Editing a minibinder against the lipopolysaccharide export protein LptA

The target is LptA from Pseudomonadota: MKNLRIYSVFLLIVSGSPLHSIDKPDNQQPLQIDANSIQHNDARAVTKFIGNVVLIRGDLTLKGDSLILNQTEDGLSFGRVMGSPAVFQTRRTVEDGWVKGEALELDYDERNSTFLLKGNARLVRLEKGKIKEEVSGDELSYNSDSEVYKAITEPGETRTRMTVIPKPSDE

The starting design is a 69-residue minibinder: HSKPKYDMNVIRDGDILSADVSADDKIIAKFSIDLKKGKNNLEFKMGQNLSVIQFYYDLFLEIAEELKQ

Here is the predicted structure of the unmutated complex.
């Protein structure tokens, strides 16, 4: 007997005429979620994905043990991933490269382009597959549109630590 | 002119200690802490100078610790 439920895939198909072409992509990429099982809550309009969760949307990947996904009436997504650790990666919008993050809890807010990392939080910037910058702390946030990091530290807890991997010194 | 000139400006307003770190007059990081409650915030843009930001952040927290009674 297979325990695996059918994966919920939110496929956005742009079938109408889009607005005039603009510099940034105006199409939403398909949302693909793999998990071992689904737990539905019709009354709350919330979908829980449980076990080996992988969410992919364009260049965004989220992974963890569980995902609670909520969409607003505007079609924007909010997701909470829990894991040991929960992880994400996304492509940089300003320069070529990638940002990866991990924490015990990861909140993704599509409307605000914000990743909030709670518990043993770590963020790294990669260039050509190599780590160039690393930030760690109790609670971090990353805004993928502005590329601003924020760190919040509660009293008596671990200080935020920033580590720079020096560029090769090629004079 | 091989290195930017770095500076940190620290301001106290009541229970809030704040700082701006700048490189050649451009703010590269902002710090704040509530001296009574101890919650602190750090904000900076992705890019270079994390070792400098870390140095000033550690200094900022040392200043805050000395100001606590």
């Amino acid at each position: 007997m297979k325990n695996l439920r059918i994966y919920s895939v939110f496929l956005l198909i742009v079938s109408g005429s889009p607005l005039h072409s603009i510099d940034k992509p105006d199409n939403q990429q398909p949302l693909q979620i793999d998990a071992n099982s689904i737990q539905h809550n019709d009354a709350r309009a919330v979908t829980k994905f449980i076990g080996n969760v992988v969410l992919i949307r364009g260049d965004l990947t989220l992974k963890g043990d569980s995902l609670i996904l909520n969409q607003t009436e505007d079609g924007l997504s909010f997701g909470r991933v829990m894991g040991s650790p929960a992880v994400f990666q996304t492509r940089r919008t300003v320069e070529d490269g990638w940002v990866k993050g991990e924490a015990l809890e990861l909140d993704y807010d599509e409307r605000n382009s914000t990743f909030l990392l709670k518990g043993n939080a770590r963020l790294v910037r990669l260039e050509k597959g190599k780590i160039k910058e690393e930030v760690s702390g109790d609670e971090l946030s990353y805004n993928s549109d502005s590329e601003v990091y924020k760190a919040i530290t509660e009293p008596g807890e671990t200080r935020t630590r920033m580590t720079v991997i020096p560029k090769p010194s090629d004079e | 002119h091989s290195k930017p000139k770095y500076d940190m400006n620290v301001i106290r307003d009541g229970d809030i200690l704040s700082a701006d770190v700048s490189a050649d007059d451009k703010i590269i990081a902002k710090f704040s802490i509530d001296l009574k409650k101890g919650k602190n915030n750090l904000e900076f843009k992705m890019g270079q100078n994390l070792s400098v930001i870390q140095f000033y952040y550690d200094l900022f927290l040392e200043i805050a610790e000395e100001l606590k009674q």

The site is built around a target strand running from Glu147 to Thr153, with which the binder's fourth strand pairs through backbone hydrogen bonds. The binder's next loop reaches toward target Arg125 and Glu133, and its helix lies across target Met162 and Val164. All structures and binding effects here are computed, and none has been measured. Each step edits the parent sequence, meaning the best design so far.

The first step puts histidine in place of Gly38 and asparagine in place of Gln48, and predicted affinity trails that of the parent sequence. Gly38, on the pairing strand, only grazes target Thr153 and Pro155, while Gln48, in the loop, brushes target Glu133. The variant cannot be placed reliably on the target, and we cannot tell which edit is responsible. Both are dropped.

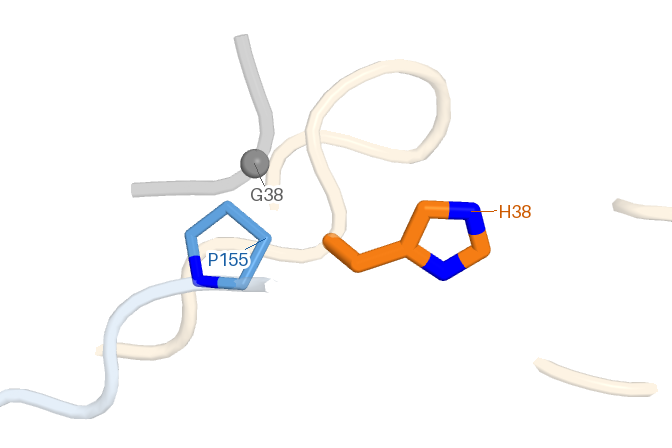
Histidine in place of Gly38 near target Pro155, with the old residue gray, the new one orange and the target's residues blue. Throughout, dashed lines are the polar contacts of just the one model drawn; only those that persist from model to model count as bonds in the text.

Phenylalanine in place of Gln54 amounts to a predicted setback. From the helix, the glutamine rests against target Met162 and hydrogen bonds to its backbone. A phenyl ring cannot make that bond, which may be the trouble, though there is no dependable model of the new complex to check.

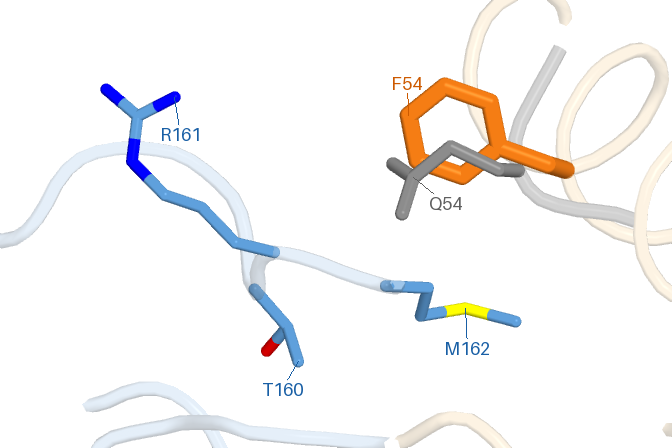
Phenylalanine in place of Gln54, with target Thr160, Arg161 and Met162.

Once aspartate is in place of Asn40, affinity is expected to be far higher. Both residues make the same backbone hydrogen bond with target Thr153, so the direct contacts do not explain the gain. Later models show Asp40 in a salt bridge with target Arg159, which suggests that negative charge suits this part of the strand. Asp40 joins the parent sequence.

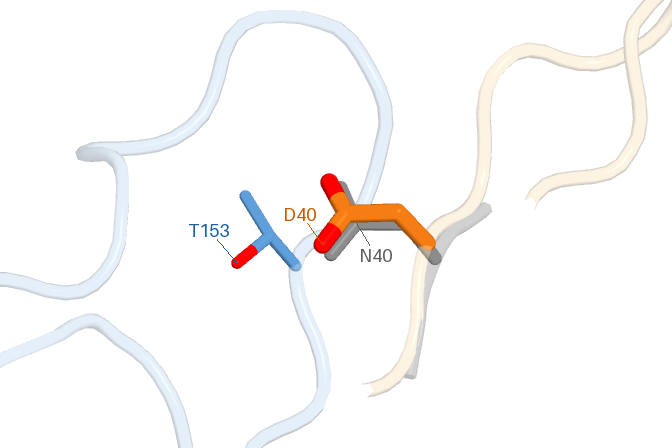
Aspartate in place of Asn40, beside target Thr153.

With lysine in place of Leu42, modelled affinity is compromised. The leucine points from the strand toward target Ala151, Thr160 and Met162. Lysine keeps the backbone pairing with Ala151 and adds hydrogen bonds to target Thr153 and Thr160, but it loses Met162, and binder Tyr57 comes off Thr160. The new bonds may not repay the cost of bringing a charge into partly nonpolar surroundings.

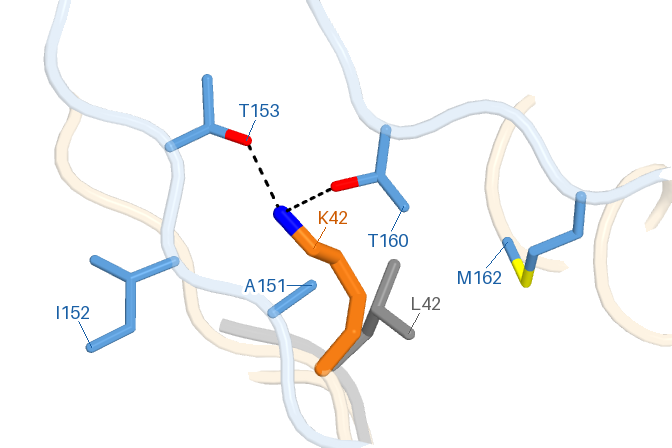
Lysine in place of Leu42, among target Ala151, Thr153, Thr160 and Met162.

Tyrosine in place of Leu42 is predicted to be strongly unfavorable for binding. Where leucine fits against target Ala151, Thr160 and Met162, tyrosine yields no trustworthy bound arrangement. My guess is that the rigid ring needs more room than this space offers.

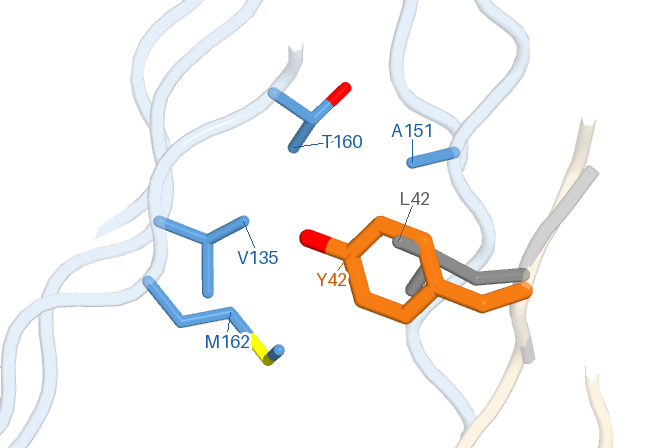
Tyrosine in place of Leu42, with target Val135, Ala151, Thr160 and Met162.

For the variant with leucine in place of Phe44, we'd expect weaker binding than the parent sequence's. The ring extends from the strand onto a hydrophobic patch of target Val135, Tyr149 and Met162. Leucine holds the backbone pairing with Tyr149 but misses Val135, presumably for lack of reach. Binder Tyr57 also loses target Thr160, while binder Asp40 gains a hydrogen bond to target Thr153.

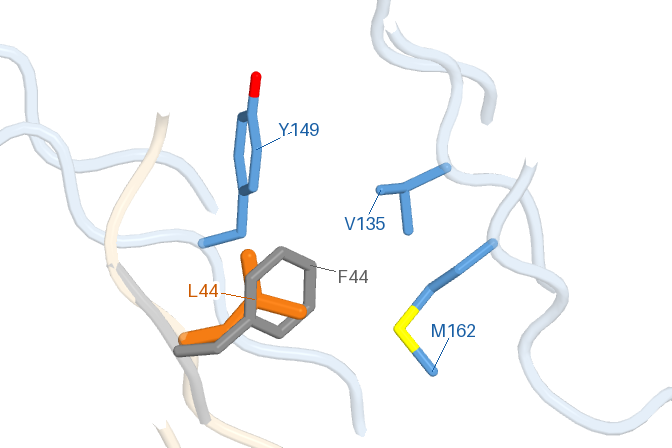
Leucine in place of Phe44, facing target Val135, Tyr149 and Met162.

The computed affinity with phenylalanine in place of Met46 falls short of the parent sequence's. This loop methionine touches target Arg92, Arg125, Tyr142, Glu147 and Tyr149. The ring keeps Arg125 and Tyr149 and trades the others for target Glu133 and Val135. The backbone bond to Glu147 goes, and binder Lys45 exchanges its hydrogen bond to target Ser146 for contact with Val148. A flexible side chain may follow this surface more easily.

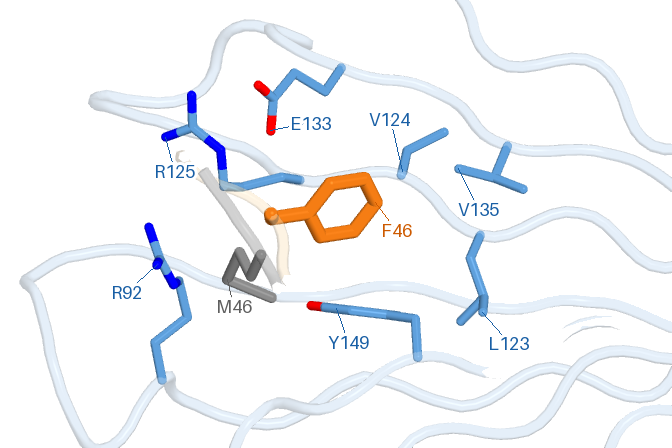
Phenylalanine in place of Met46, with target Arg92, Arg125, Glu133, Val135 and Tyr149.

Serine in place of Leu42 comes out as a neutral change in the predictions. It retains the backbone bond to target Ala151 while giving up the leucine's packing against Ala151, Thr160 and Met162. That packing therefore looks dispensable, and lysine and tyrosine probably suffer for the charge or bulk they add. The parent sequence keeps leucine.

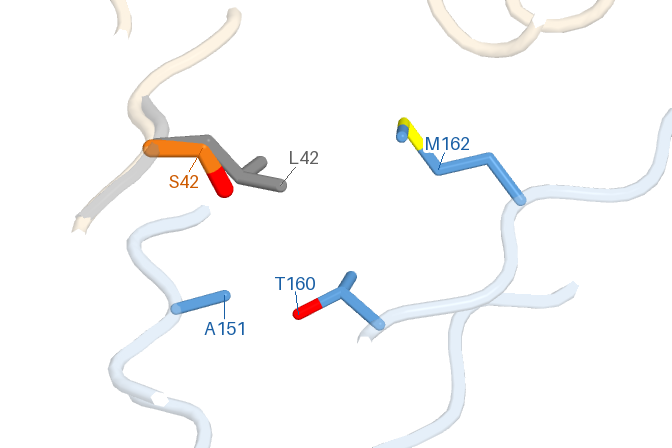
Serine in place of Leu42, near target Ala151, Thr160 and Met162.

Once phenylalanine is in place of Glu43, predicted affinity is lower. On the other face of the strand, the glutamate lies against target Val148 and Lys150, whereas the ring touches only Lys150. An acid is plausibly the better neighbor for that lysine, although no salt bridge is modelled.

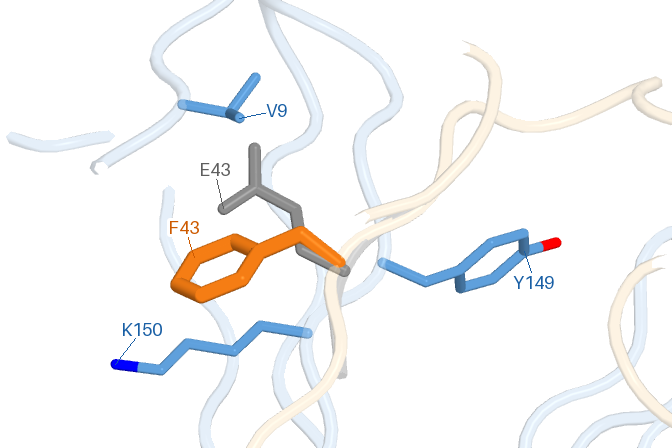
Phenylalanine in place of Glu43, with the old binder laid onto the new pose and target Val9, Tyr149 and Lys150 drawn.

With methionine in place of Gly38 and glutamate in place of Asn41, modelled affinity is improved. Met38 remains peripheral, skimming target Thr153, Glu154 and Pro155. Glu41 settles against target Ile152, which the shorter asparagine hardly reaches. That extra packing along the strand could help, but the step does not separate the two edits. Both are carried forward.

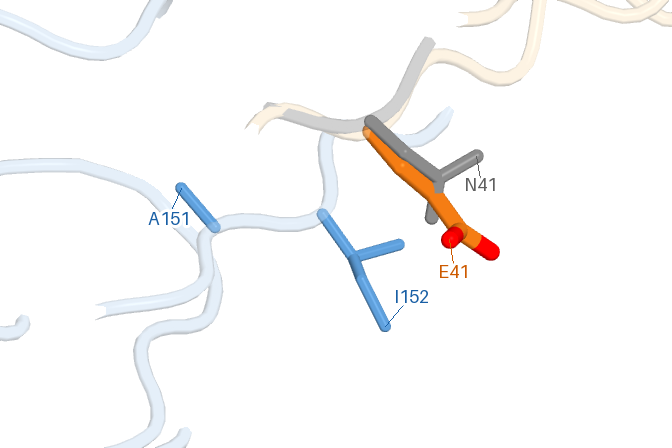
Glutamate in place of Asn41, beside target Ala151 and Ile152.

Arginine in place of Glu41, together with methionine in place of Glu43, is predicted to be very unfavorable. The partners stay the same, target Ile152 for position 41 and target Val148 and Lys150 for position 43, but the binder shifts on the target. Removing two acids and adding a positive charge near Lys150 may be the cost. A new salt bridge from binder Asp40 to target Arg159 does not rescue the pair.

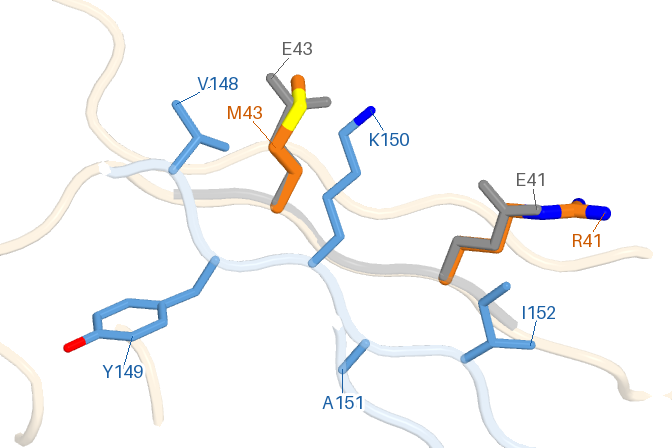
Arginine in place of Glu41 and methionine in place of Glu43, along target Val148 to Ile152.

With aspartate in place of Ser51, we'd expect stronger binding than the parent sequence's. The serine, on the helix, has no consistent target contact, and the aspartate only just reaches target Val164 and Pro168. Such light contact does little to explain the gain, though an acid near the start of a helix can stabilize it. Asp51 is kept.

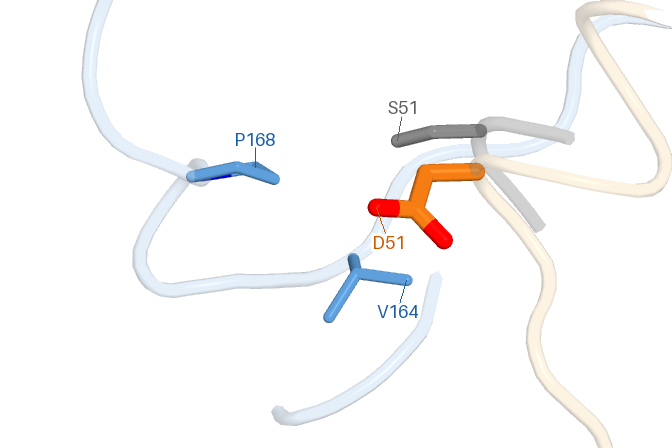
Aspartate in place of Ser51, near target Val164 and Pro168.

Leucine in place of Phe44 returns in this updated background, and its predicted affinity lags far behind the parent sequence's. It still pairs with and leans on target Tyr149, but now loses both Val135 and Met162. Binder Lys39 picks up target Ile152, apparently little compensation for uncovering the hydrophobic patch.

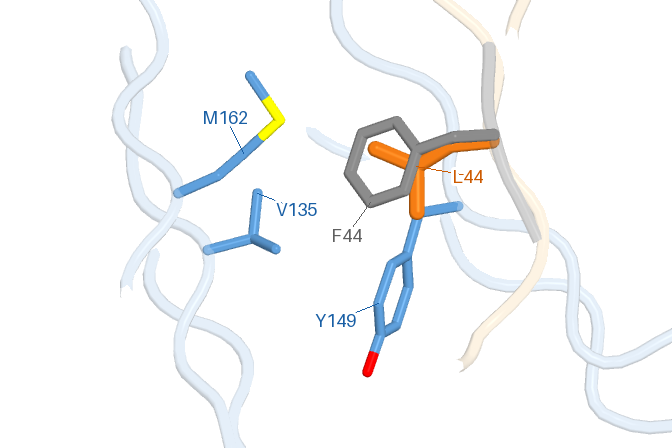
Leucine in place of Phe44, with target Val135, Tyr149 and Met162.

Glutamine in place of Met38 is a computed setback. In the current parent sequence, the backbone of Met38 hydrogen bonds to target Arg159. Glutamine lacks that bond and makes only glancing contact with target Thr153 through Pro155, while binder Lys39 gains target Ile152. Since the lost bond belongs to the backbone, the side chain probably acts indirectly, through how this end of the strand sits.

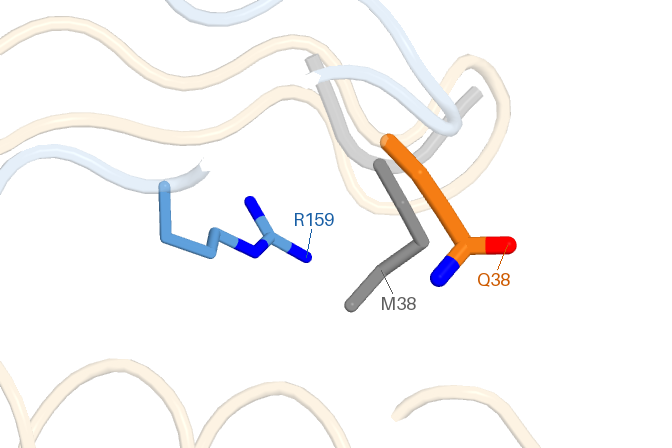
Glutamine in place of Met38, near target Arg159.

Once proline is in place of Gln48, affinity is predicted to be higher. The proline itself merely brushes target Glu133, as glutamine does, along with Val164. The larger change is at binder Met46, which gains target Leu123, Glu133 and Val135 while leaving Arg92, Tyr142 and its backbone bond to Glu147. Proline's restricted backbone may shape the loop so that the methionine finds a more hydrophobic seat. Pro48 enters the parent sequence.

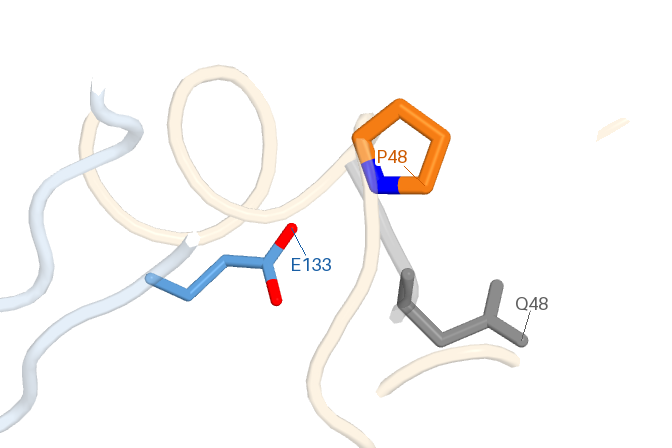
Proline in place of Gln48 near target Glu133, with the old binder laid onto the new pose.

Valine in place of Ile27 leaves modelled affinity essentially unaltered. This position is on the binder's third strand, and neither residue makes lasting contact with the target, so a slightly smaller side chain presumably matters little. Isoleucine stays.

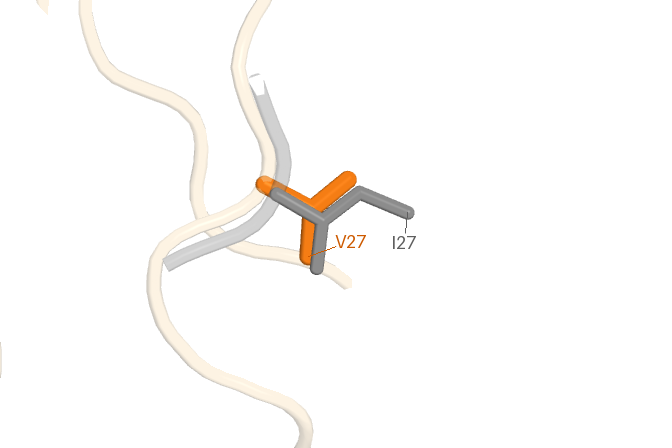
Valine in place of Ile27, with no target residue close enough to draw.

Leucine in place of Phe44, now alongside Pro48, is predicted to be unfavorable. It keeps target Tyr149 and trades Val135 for Met162. Binder Lys39 moves from target Pro155 to Ile152, binder Met46 gains target Val124, and binder Met38 and Asp40 both lose their links to target Arg159. The loss common to all three backgrounds is Val135, which suggests that reaching it is an important part of the ring's job.

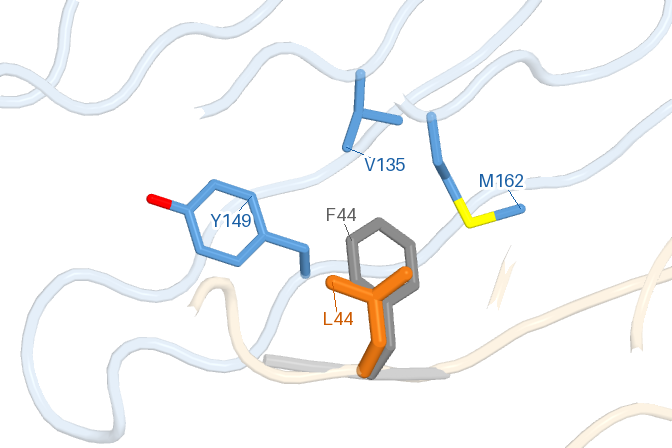
Leucine in place of Phe44, shown with target Val135, Tyr149 and Met162.

For the variant with tryptophan in place of Lys39 and lysine in place of Gly47, we'd expect much weaker binding. On the strand, tryptophan lies against target Ile152 and Glu154 but forfeits the lysine's salt bridge to Glu154. In the loop, where glycine scarcely meets the target, Lys47 brings positive charge close to target Arg92 and Arg125, and binder Met46 loses target Leu123. Either electrostatic change could account for the result.

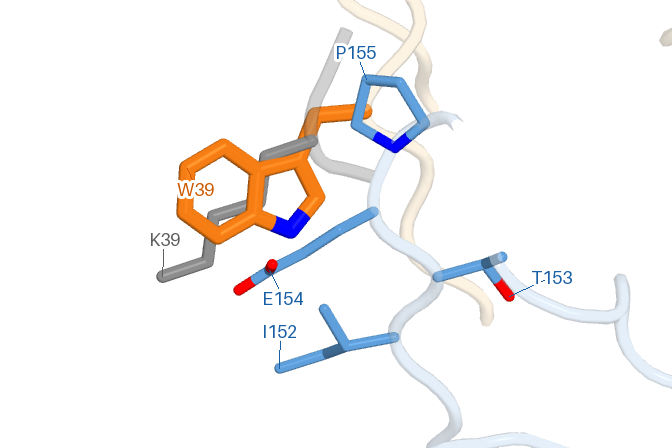
Tryptophan in place of Lys39, beside target Ile152, Thr153, Glu154 and Pro155.

The predicted affinity with tryptophan in place of Ile53 is far below the parent sequence's. Both helix residues touch target Met162, and the losses appear on the binder's strand, where Met38 and Asp40 let go of target Arg159 and Lys39 leaves target Pro155. I suspect the large indole disturbs how helix and strand sit together.

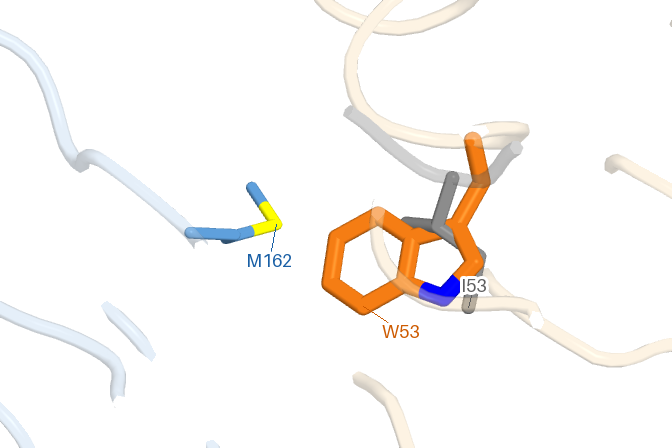
Tryptophan in place of Ile53, against target Met162.

The best design carries Met38, Asp40, Glu41, Pro48 and Asp51, and is predicted to bind far better than the start, with a confidently modelled interface. Its sequence is: HSKPKYDMNVIRDGDILSADVSADDKIIAKFSIDLKKMKDELEFKMGPNLDVIQFYYDLFLEIAEELKQ

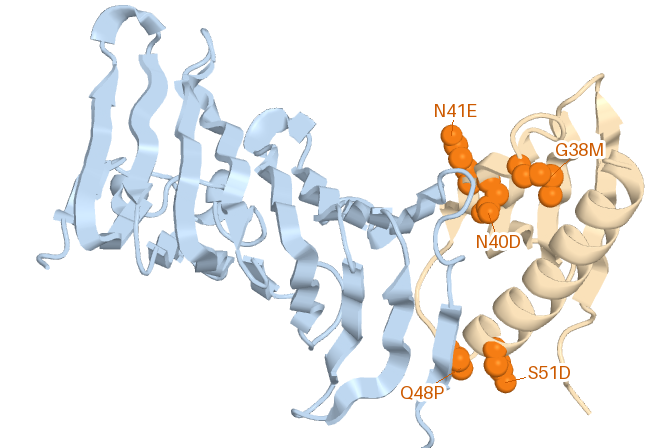
The final complex, with the target pale blue, the binder pale orange and the side chains that differ from the start as orange spheres.

The predictions favor a binder strand that pairs through positions 40, 42 and 44 with target Thr153, Ala151 and Tyr149. Aspartate at 40, within reach of target Arg159, gives the largest predicted gain, and phenylalanine at 44 covers target Val135 where leucine cannot. Position 42 accepts leucine or serine. Methionine at 38 and glutamate at 41 are favored as a pair, with Lys39 retained beside target Glu154 and Glu43 beside target Lys150.

Beyond the strand, they favor a flexible methionine at 46 and proline at 48 in the loop, then a helix with aspartate at 51, and with isoleucine at 53 and a hydrogen-bonding glutamine at 54 over target Met162. They argue against lysine at 42 and against the aromatic replacements tried at 42, 43, 46, 53 and 54. Less certainly, since those edits come in pairs, they also discourage new positive charge near target Lys150, Arg92 and Arg125.